User: A tyrosine sits among lysines and arginines on one helix of my target, precorrin-2 dehydrogenase from an Actinomycetota bacterium. An 80-residue minibinder is modelled against it.

Target: MLYPLNLNIQDKSCAVIGGGNTAIRKAKSLLDSHAKVKLISPDISDEIRDLPGVQIEERQYQRGDLKDVYLAIAATDDEAVNKAISDEAREEKVLLNVVDEPALCDFHVPSVVKRGELLISISTGGKFPYLSKRLRKKLEKEFGTEYEKYLELLGQARCKVIEKYADLKIRKEKLQNILELPLIDLLNKGQTEKAEEEISLCI

Starting binder: GFEEQVEAALAEVRALVAEIQAEYSDEEEIMLYVFLLQEEYYARMVAAAGDLEDPNKRRPLRRMRFAFADIDAELFGPDQ

The two are predicted to dock like this:
Amino acid sequence: MLYPLNLNIQDKSCAVIGGGNTAIRKAKSLLDSHAKVKLISPDISDEIRDLPGVQIEERQYQRGDLKDVYLAIAATDDEAVNKAISDEAREEKVLLNVVDEPALCDFHVPSVVKRGELLISISTGGKFPYLSKRLRKKLEKEFGTEYEKYLELLGQARCKVIEKYADLKIRKEKLQNILELPLIDLLNKGQTEKAEEEISLCI
Amino acid sequence: GFEEQVEAALAEVRALVAEIQAEYSDEEEIMLYVFLLQEEYYARMVAAAGDLEDPNKRRPLRRMRFAFADIDAELFGPDQ
Repeated sequence: MLYPLNLNIQDKSCAVIGGGNTAIRKAKSLLDSHAKVKLISPDISDEIRDLPGVQIEERQYQRGDLKDVYLAIAATDDEAVNKAISDEAREEKVLLNVVDEPALCDFHVPSVVKRGELLISISTGGKFPYLSKRLRKKLEKEFGTEYEKYLELLGQARCKVIEKYADLKIRKEKLQNILELPLIDLLNKGQTEKAEEEISLCI
Repeated sequence: GFEEQVEAALAEVRALVAEIQAEYSDEEEIMLYVFLLQEEYYARMVAAAGDLEDPNKRRPLRRMRFAFADIDAELFGPDQ
């Protein structure tokens, strides 16, 4: 049974071992979370060379490469290399994921839907991998890209309501009215200023 | 050898994926069909490998799984 958590890796040293498309996707994901990313592979594609913000080491993994690393992802097809990485990660107490090798992993990377700070994570334990993809696509349609601004506006509205009213029943009524506004429809139409105006009228 | 068989199977999978995309327009139906296709071809290669204790068989099978992930990312967007 996996323990669900959101890991803060901002400015943490993270390593990706491997140079294929899987490794590239993992490096991009770590960069999106503002990690300091180092990628180690004897085979570096033009796409990797052009990947901004990644420190590239064009060589094979060597013992010692995980020193002072917080989290590592091994995306190689070489079992001996993956085993060596796992051994070092245990000695150095590095959080390790080895792609397609669950027995060597300290954590699994779930499917995610992200809209600003809104984060929905999907894990099905590997029983039916199609279900994870289906749920991701369904949730992406349900919670479109406008939800980033929507959450921002709701957070601002909440702060204003709390500041303005001490009475809990009044706070509840104000926030309920705001939640009933067609804010998502307005944001989908690019009418952010009108959405802000409607919120202000409810406060 | 076995590595060449896996590459041939991957080429067949890619061709069939293209046919599925040309024939169907519903994303959920395409996703299910591609998933079932990948499972079928993977099962065929596992059967053809025979002895999974042989690293020369396991490595091409792992590459096959990486290739499937590439296909999925191209068709349905990358997993994060």

What holds them together?

Reply: Every structure and effect here is a computer model's estimate, not a measurement. That tyrosine, target Y130, lies against M31, L32 and F35 on the binder's second helix. The third helix offers arginines to an acidic target loop, and the tail reaches target R136.

User: In the first trial, is A73V/D79N a good or bad idea? Binder A73 rests on target R25, and tail residue D79 forms a salt bridge with target R136.

Reply: Neither: predicted binding holds steady, so the start remains the lead. V73 still meets R25, while N79 trades the bridge for contacts with target P110 and S111, perhaps an even exchange.

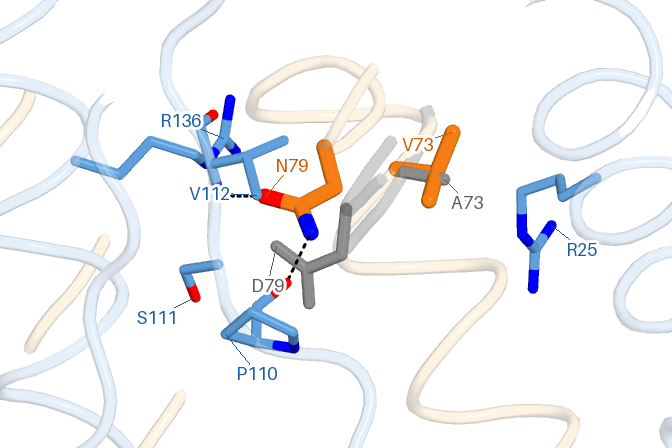
A73V/D79N near target R25, P110, S111 and R136, with old side chains gray, new ones orange and target residues blue. Here and below, any dashes link polar atoms that lie close in one sampled model; the text counts only contacts that most of the models share.

User: Can D79N/Q80N be regarded as beneficial? Besides D79's bridge, it alters the binder's last residue, which lies against target V112.

Reply: Yes, it is predicted to help, and becomes the current lead. N79 hydrogen-bonds to target S111, S132 and R136, and N80 to target K26 and V109. Together they seem to anchor the tail.

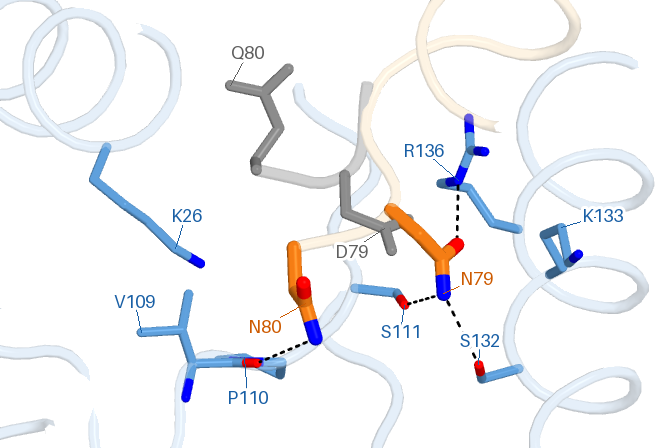
D79N/Q80N with target K26, V109, S111, S132 and R136.

User: Does R65K/A73H improve or worsen binding? On the third helix, R65 pairs with target D100 and A73 touches target R25.

Reply: It worsens predicted binding. K65 touches D100 without the salt bridge, and H73 stays against R25. The lost bridge may matter, though either mutation could be responsible.

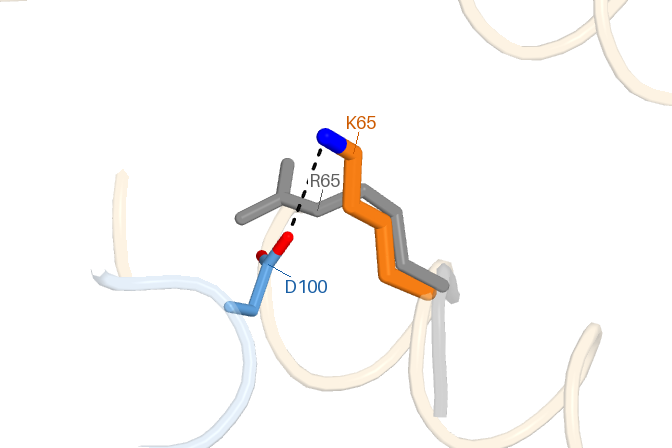
R65K beside target D100.

User: Is the reversal N79D a good idea? N79 hydrogen-bonds to target S111, S132 and R136.

Reply: Modelled binding is about the same, so N79 stays. Aspartate restores the R136 bridge and bonds backbone to backbone with target V112. Either short polar residue seems to suit, which points to Q80N as the source of the earlier gain.

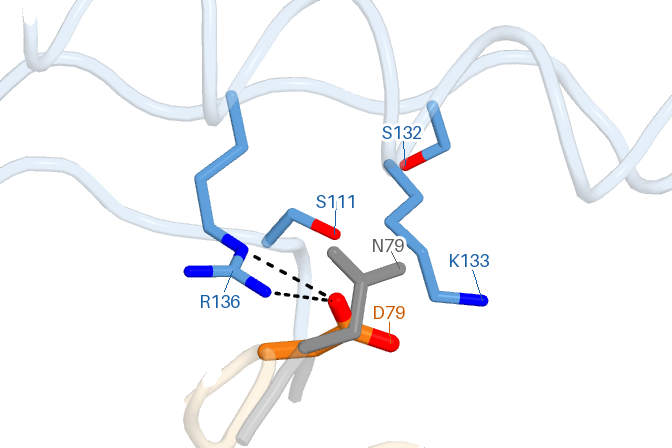
N79D among target S111, S132, K133 and R136.

User: Would E27R be beneficial? E27, on the second helix, forms salt bridges with target K137 and K141.

Reply: No, it is predicted to be detrimental. Arginine puts a positive charge near K137, probably turning attraction into repulsion.

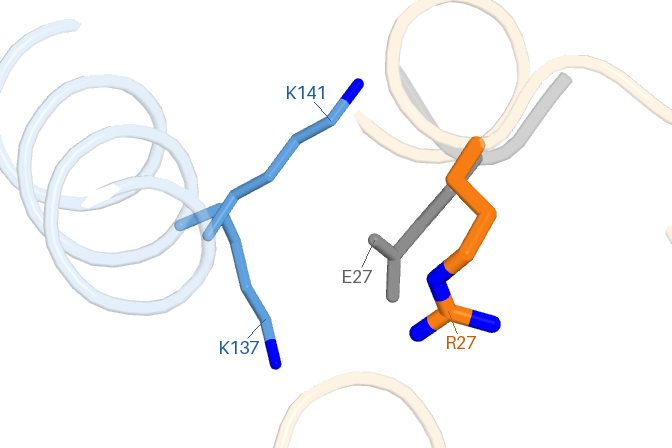
E27R facing target K137 and K141.

User: Does R58A/R62Q help or hurt? On the third helix, R58 pairs with target E79, while R62 pairs with target E101 and bonds to the backbone of target T76 and V99.

Reply: It improves predicted affinity and becomes the current lead. A58 hardly reaches E79, Q62 hydrogen-bonds to target D100, and binder F66 gains contact with target T22. Smaller side chains may let the helix settle better, even at the cost of salt bridges.

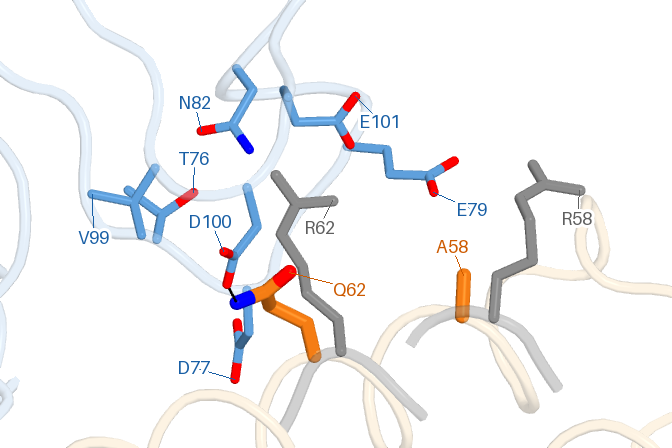
R58A/R62Q near target D77, E79, D100 and E101.

User: Good idea or bad: N79T, at the asparagine linking target S111, S132 and R136?

Reply: Bad, as predicted binding drops. Threonine only grazes R136, and is probably too short to make those hydrogen bonds.

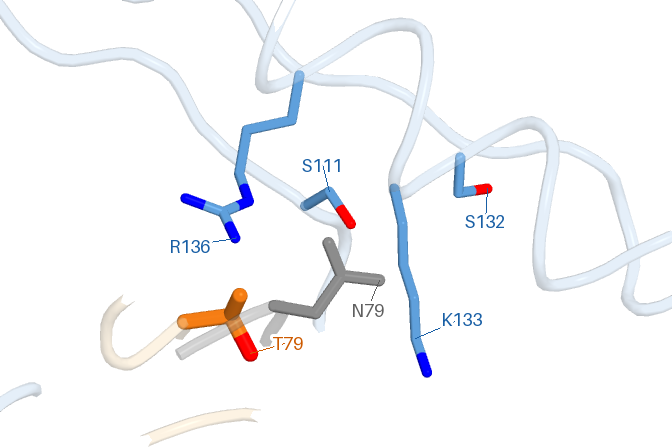
N79T with target S111, S132, K133 and R136.

User: Can Q62R count as a benefit? Q62 lies against target D77 and bonds to target D100.

Reply: No, the model expects weaker binding. Arginine regains the bridge to target E101, but binder R59 loses its bridge to D77 and F66 leaves target T22. Glutamine thus helps in its own right, perhaps by leaving its neighbours room.

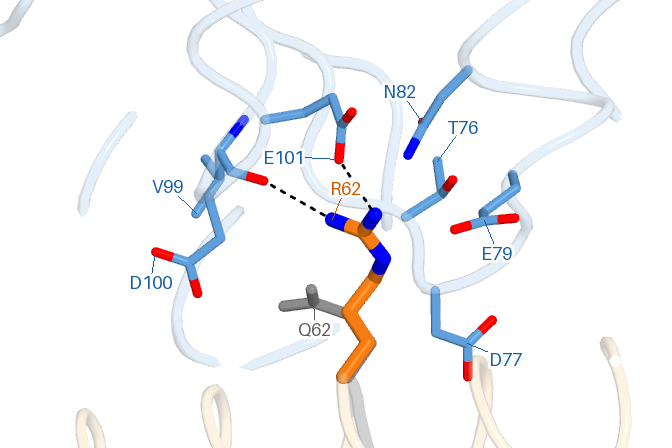
Q62R near target D77, V99, D100 and E101.

User: Does N79F, an aromatic ring in place of the amide bonded to target S111, S132 and R136, improve or worsen things?

Reply: It worsens computed binding. The ring lies along target K133, R136 and K137, which apparently cannot make up for the lost side-chain hydrogen bonds.

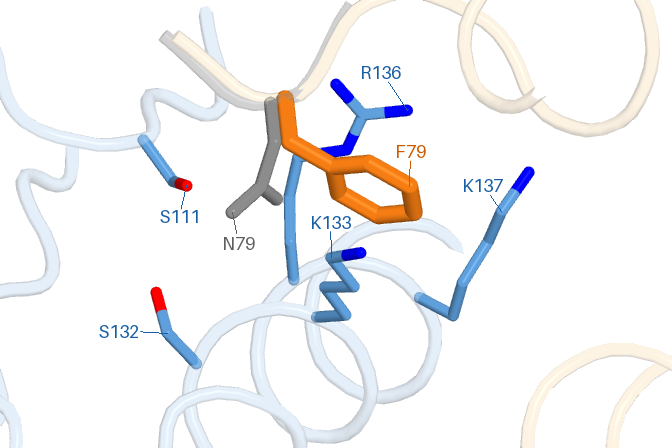
N79F with target S111, S132, K133, R136 and K137.

User: Is F76I/N80L a good move? F76, ending the third helix, bonds through its backbone to target R136, and N80 contacts target K26 and V109.

Reply: No, predicted binding falls sharply. I76 touches target K133 and K137 but loses the R136 bond, L80 merely brushes target S29 and V112, and N79 loses its bonds to target S111. The tail seems dislodged, though the blame cannot be divided.

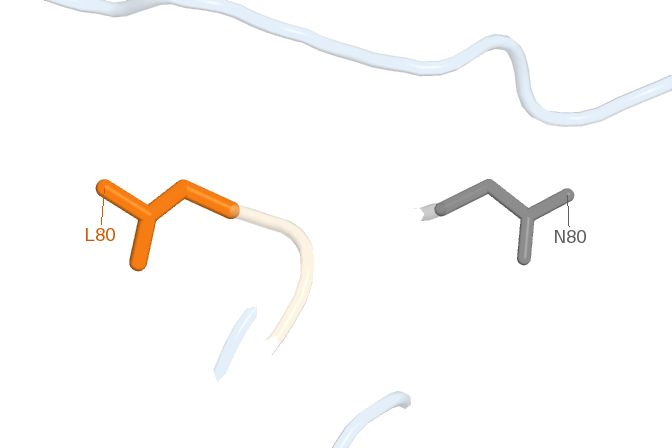
N80L, with the earlier binder overlaid on the new pose and no target residue near enough to draw.

User: Is M31Q beneficial? Binder M31 nestles against target Y130, K133 and K137.

Reply: No, it is detrimental in the prediction. Glutamine keeps only Y130. Flexible, nonpolar methionine probably fits better along the lysines' hydrocarbon stems.

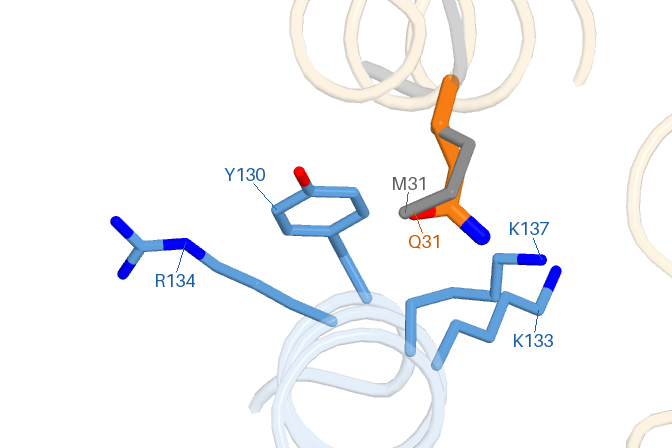
M31Q among target Y130, K133, R134 and K137.

User: Does N79M strengthen or weaken binding? It replaces the amide that bonds to target S111, S132 and R136.

Reply: It weakens predicted binding. Methionine rests on target K133 and R136 without those hydrogen bonds, the likely cost.

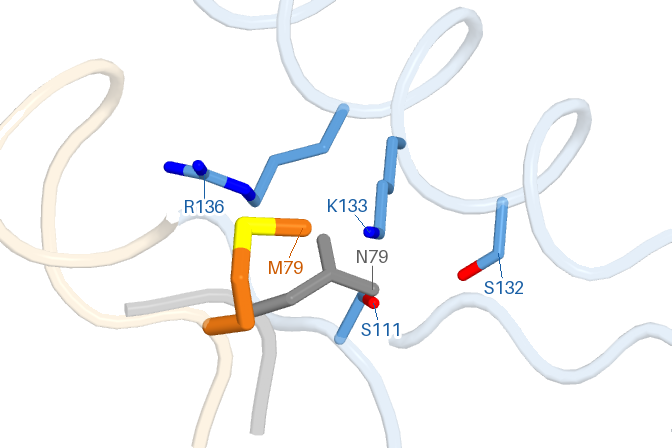
N79M beside target S111, S132, K133 and R136.

User: What about E28D/G77R, good or bad? On the second helix, E28 pairs with target R134 and bonds through its backbone to target Y130. In the tail, G77's backbone bonds to target R136.

Reply: Bad, with a large predicted drop. D28 keeps the Y130 bond but loses R134, R77's backbone bonds to target K137 instead, and N79 loses its bonds to target S111. Replacing glycine may distort the tail, but neither mutation is tested alone.

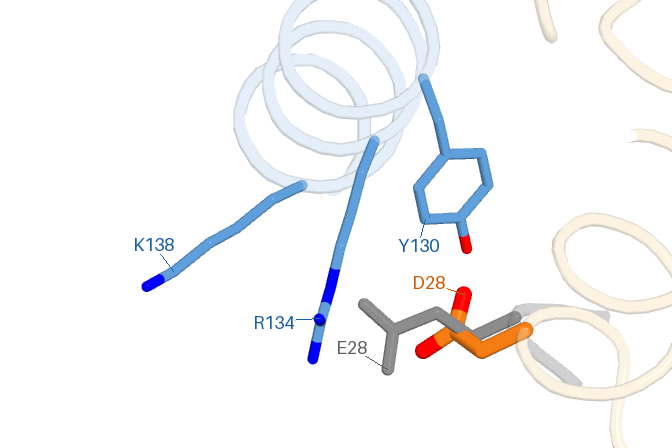
E28D near target Y130, R134 and K138.

User: Could Y33R be beneficial? Y33, on the second helix, has no lasting contact with the target.

Reply: Yes, predicted binding improves, making this the current lead. R33 has no lasting contact either. Binder M31 gains target R134 and F76 gains target K133, while E28 loses its links to target Y130 and R134. These shifts do not clearly explain the gain.

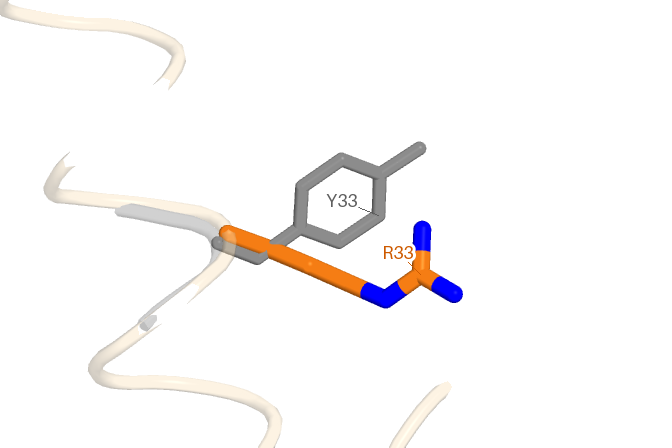
Y33R, with no target residue close enough to draw.

User: Does F35I/D72S improve or worsen binding? Binder F35 sits against target F128 and Y130, and D72 pairs with target K133.

Reply: It worsens predicted binding greatly. I35 retains only Y130, and S72 scarcely reaches K133. Losing aromatic packing and a salt bridge together is the likely cause, in unknown shares.

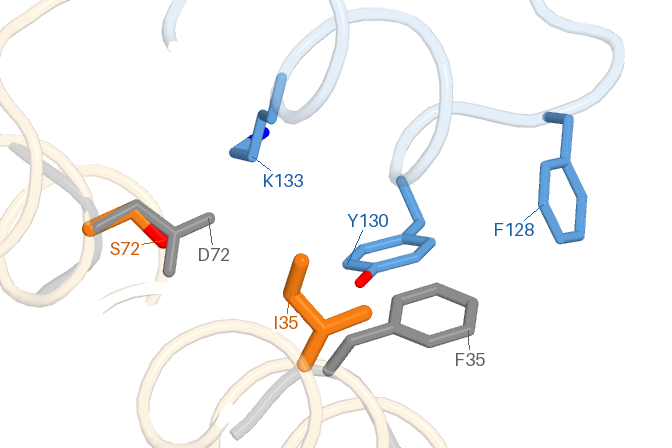
F35I/D72S with target F128, Y130 and K133.

User: Is N79M a good idea with R33 present? N79 still bonds to target S111, S132 and R136.

Reply: No, modelled affinity drops again. Methionine just leans on target K133 and R136, reinforcing the case for a hydrogen-bonding side chain.

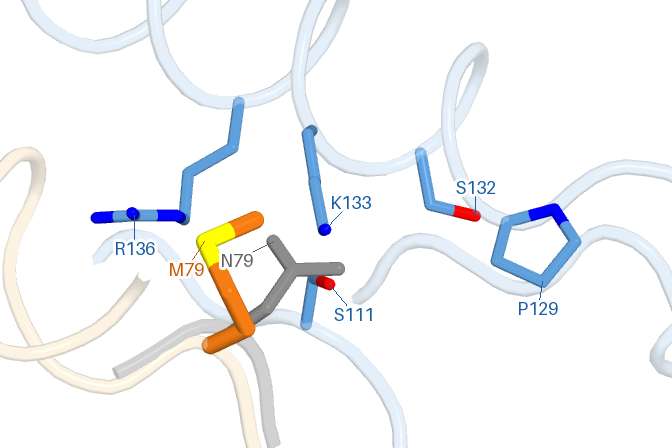
N79M near target S111, P129, S132, K133 and R136.

User: Can E27R/N80G be considered beneficial? E27 pairs with target K137, and N80 contacts target K26 and V109.

Reply: No, it is predicted to be strongly detrimental. R27 again faces K137's positive charge, and G80 gives up N80's contacts for a backbone bond to target S111. E27R alone cost less on an earlier lead, so glycine probably adds to the loss.

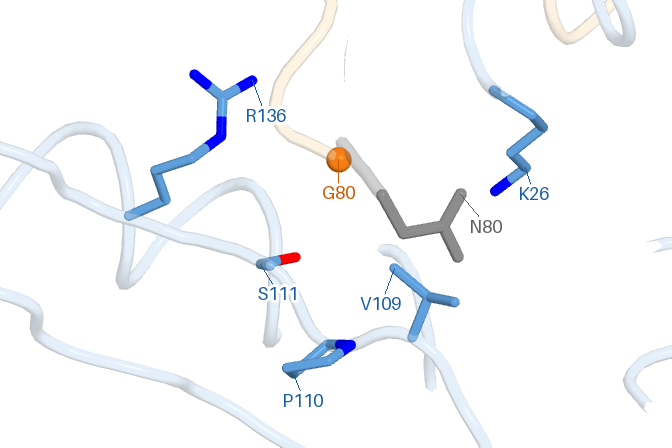
N80G with target K26, V109, P110, S111 and R136.

User: Does M31W/N80E help or harm? M31 now touches target Y130, K133, R134 and K137, and N80 still meets target K26 and V109.

Reply: It harms predicted binding severely. W31 keeps only K137, E80 finds no stable partner, and F35 leaves target F128. Tryptophan may be too bulky, but the tail mutation could matter as much.

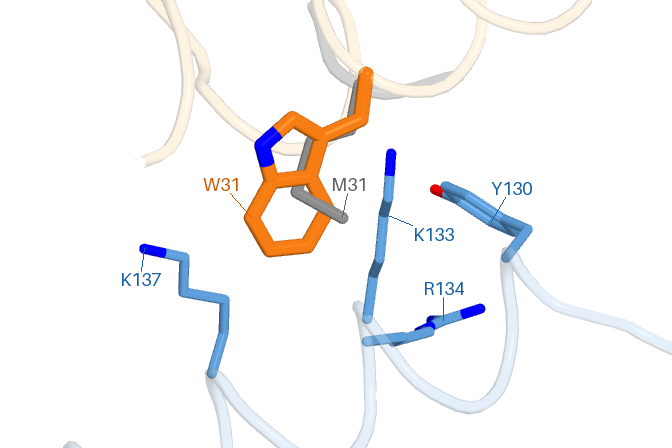
M31W against target Y130, K133, R134 and K137.

User: Which design comes out best, and what does this target want?

Reply: The best carries Y33R/R58A/R62Q/D79N/Q80N. It is predicted to bind far better than the start, with a confidently modelled interface.

Final binder: GFEEQVEAALAEVRALVAEIQAEYSDEEEIMLRVFLLQEEYYARMVAAAGDLEDPNKARPLQRMRFAFADIDAELFGPNN

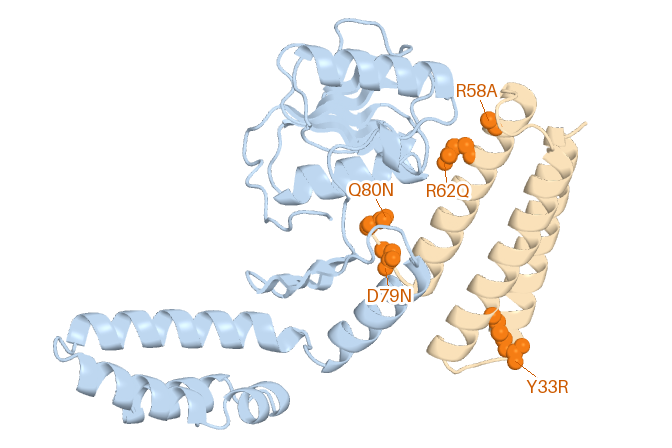
The final complex, with the target pale blue, the binder pale orange and side chains changed from the start as orange spheres.

The predictions favor nonpolar binder residues M31, L32 and F35 around target Y130, with F66 against target T22, A75 to D77, and V99. Acidic E27, D70 and D72 meet target K137, R25 and K133 respectively. The target's acidic loops take R59, R63 and R65, but prefer neutral glutamine to arginine at binder position 62. Arginine at 33 is favored for unclear reasons.

The binder's tail does best with asparagine or aspartate at 79 and asparagine at 80. The models argue against positive charge at 27, glutamine at 31, and threonine or large nonpolar residues at 79. Replacing F35, R65, D72, F76, G77 or N80 also looks risky, though that evidence comes only from paired mutations.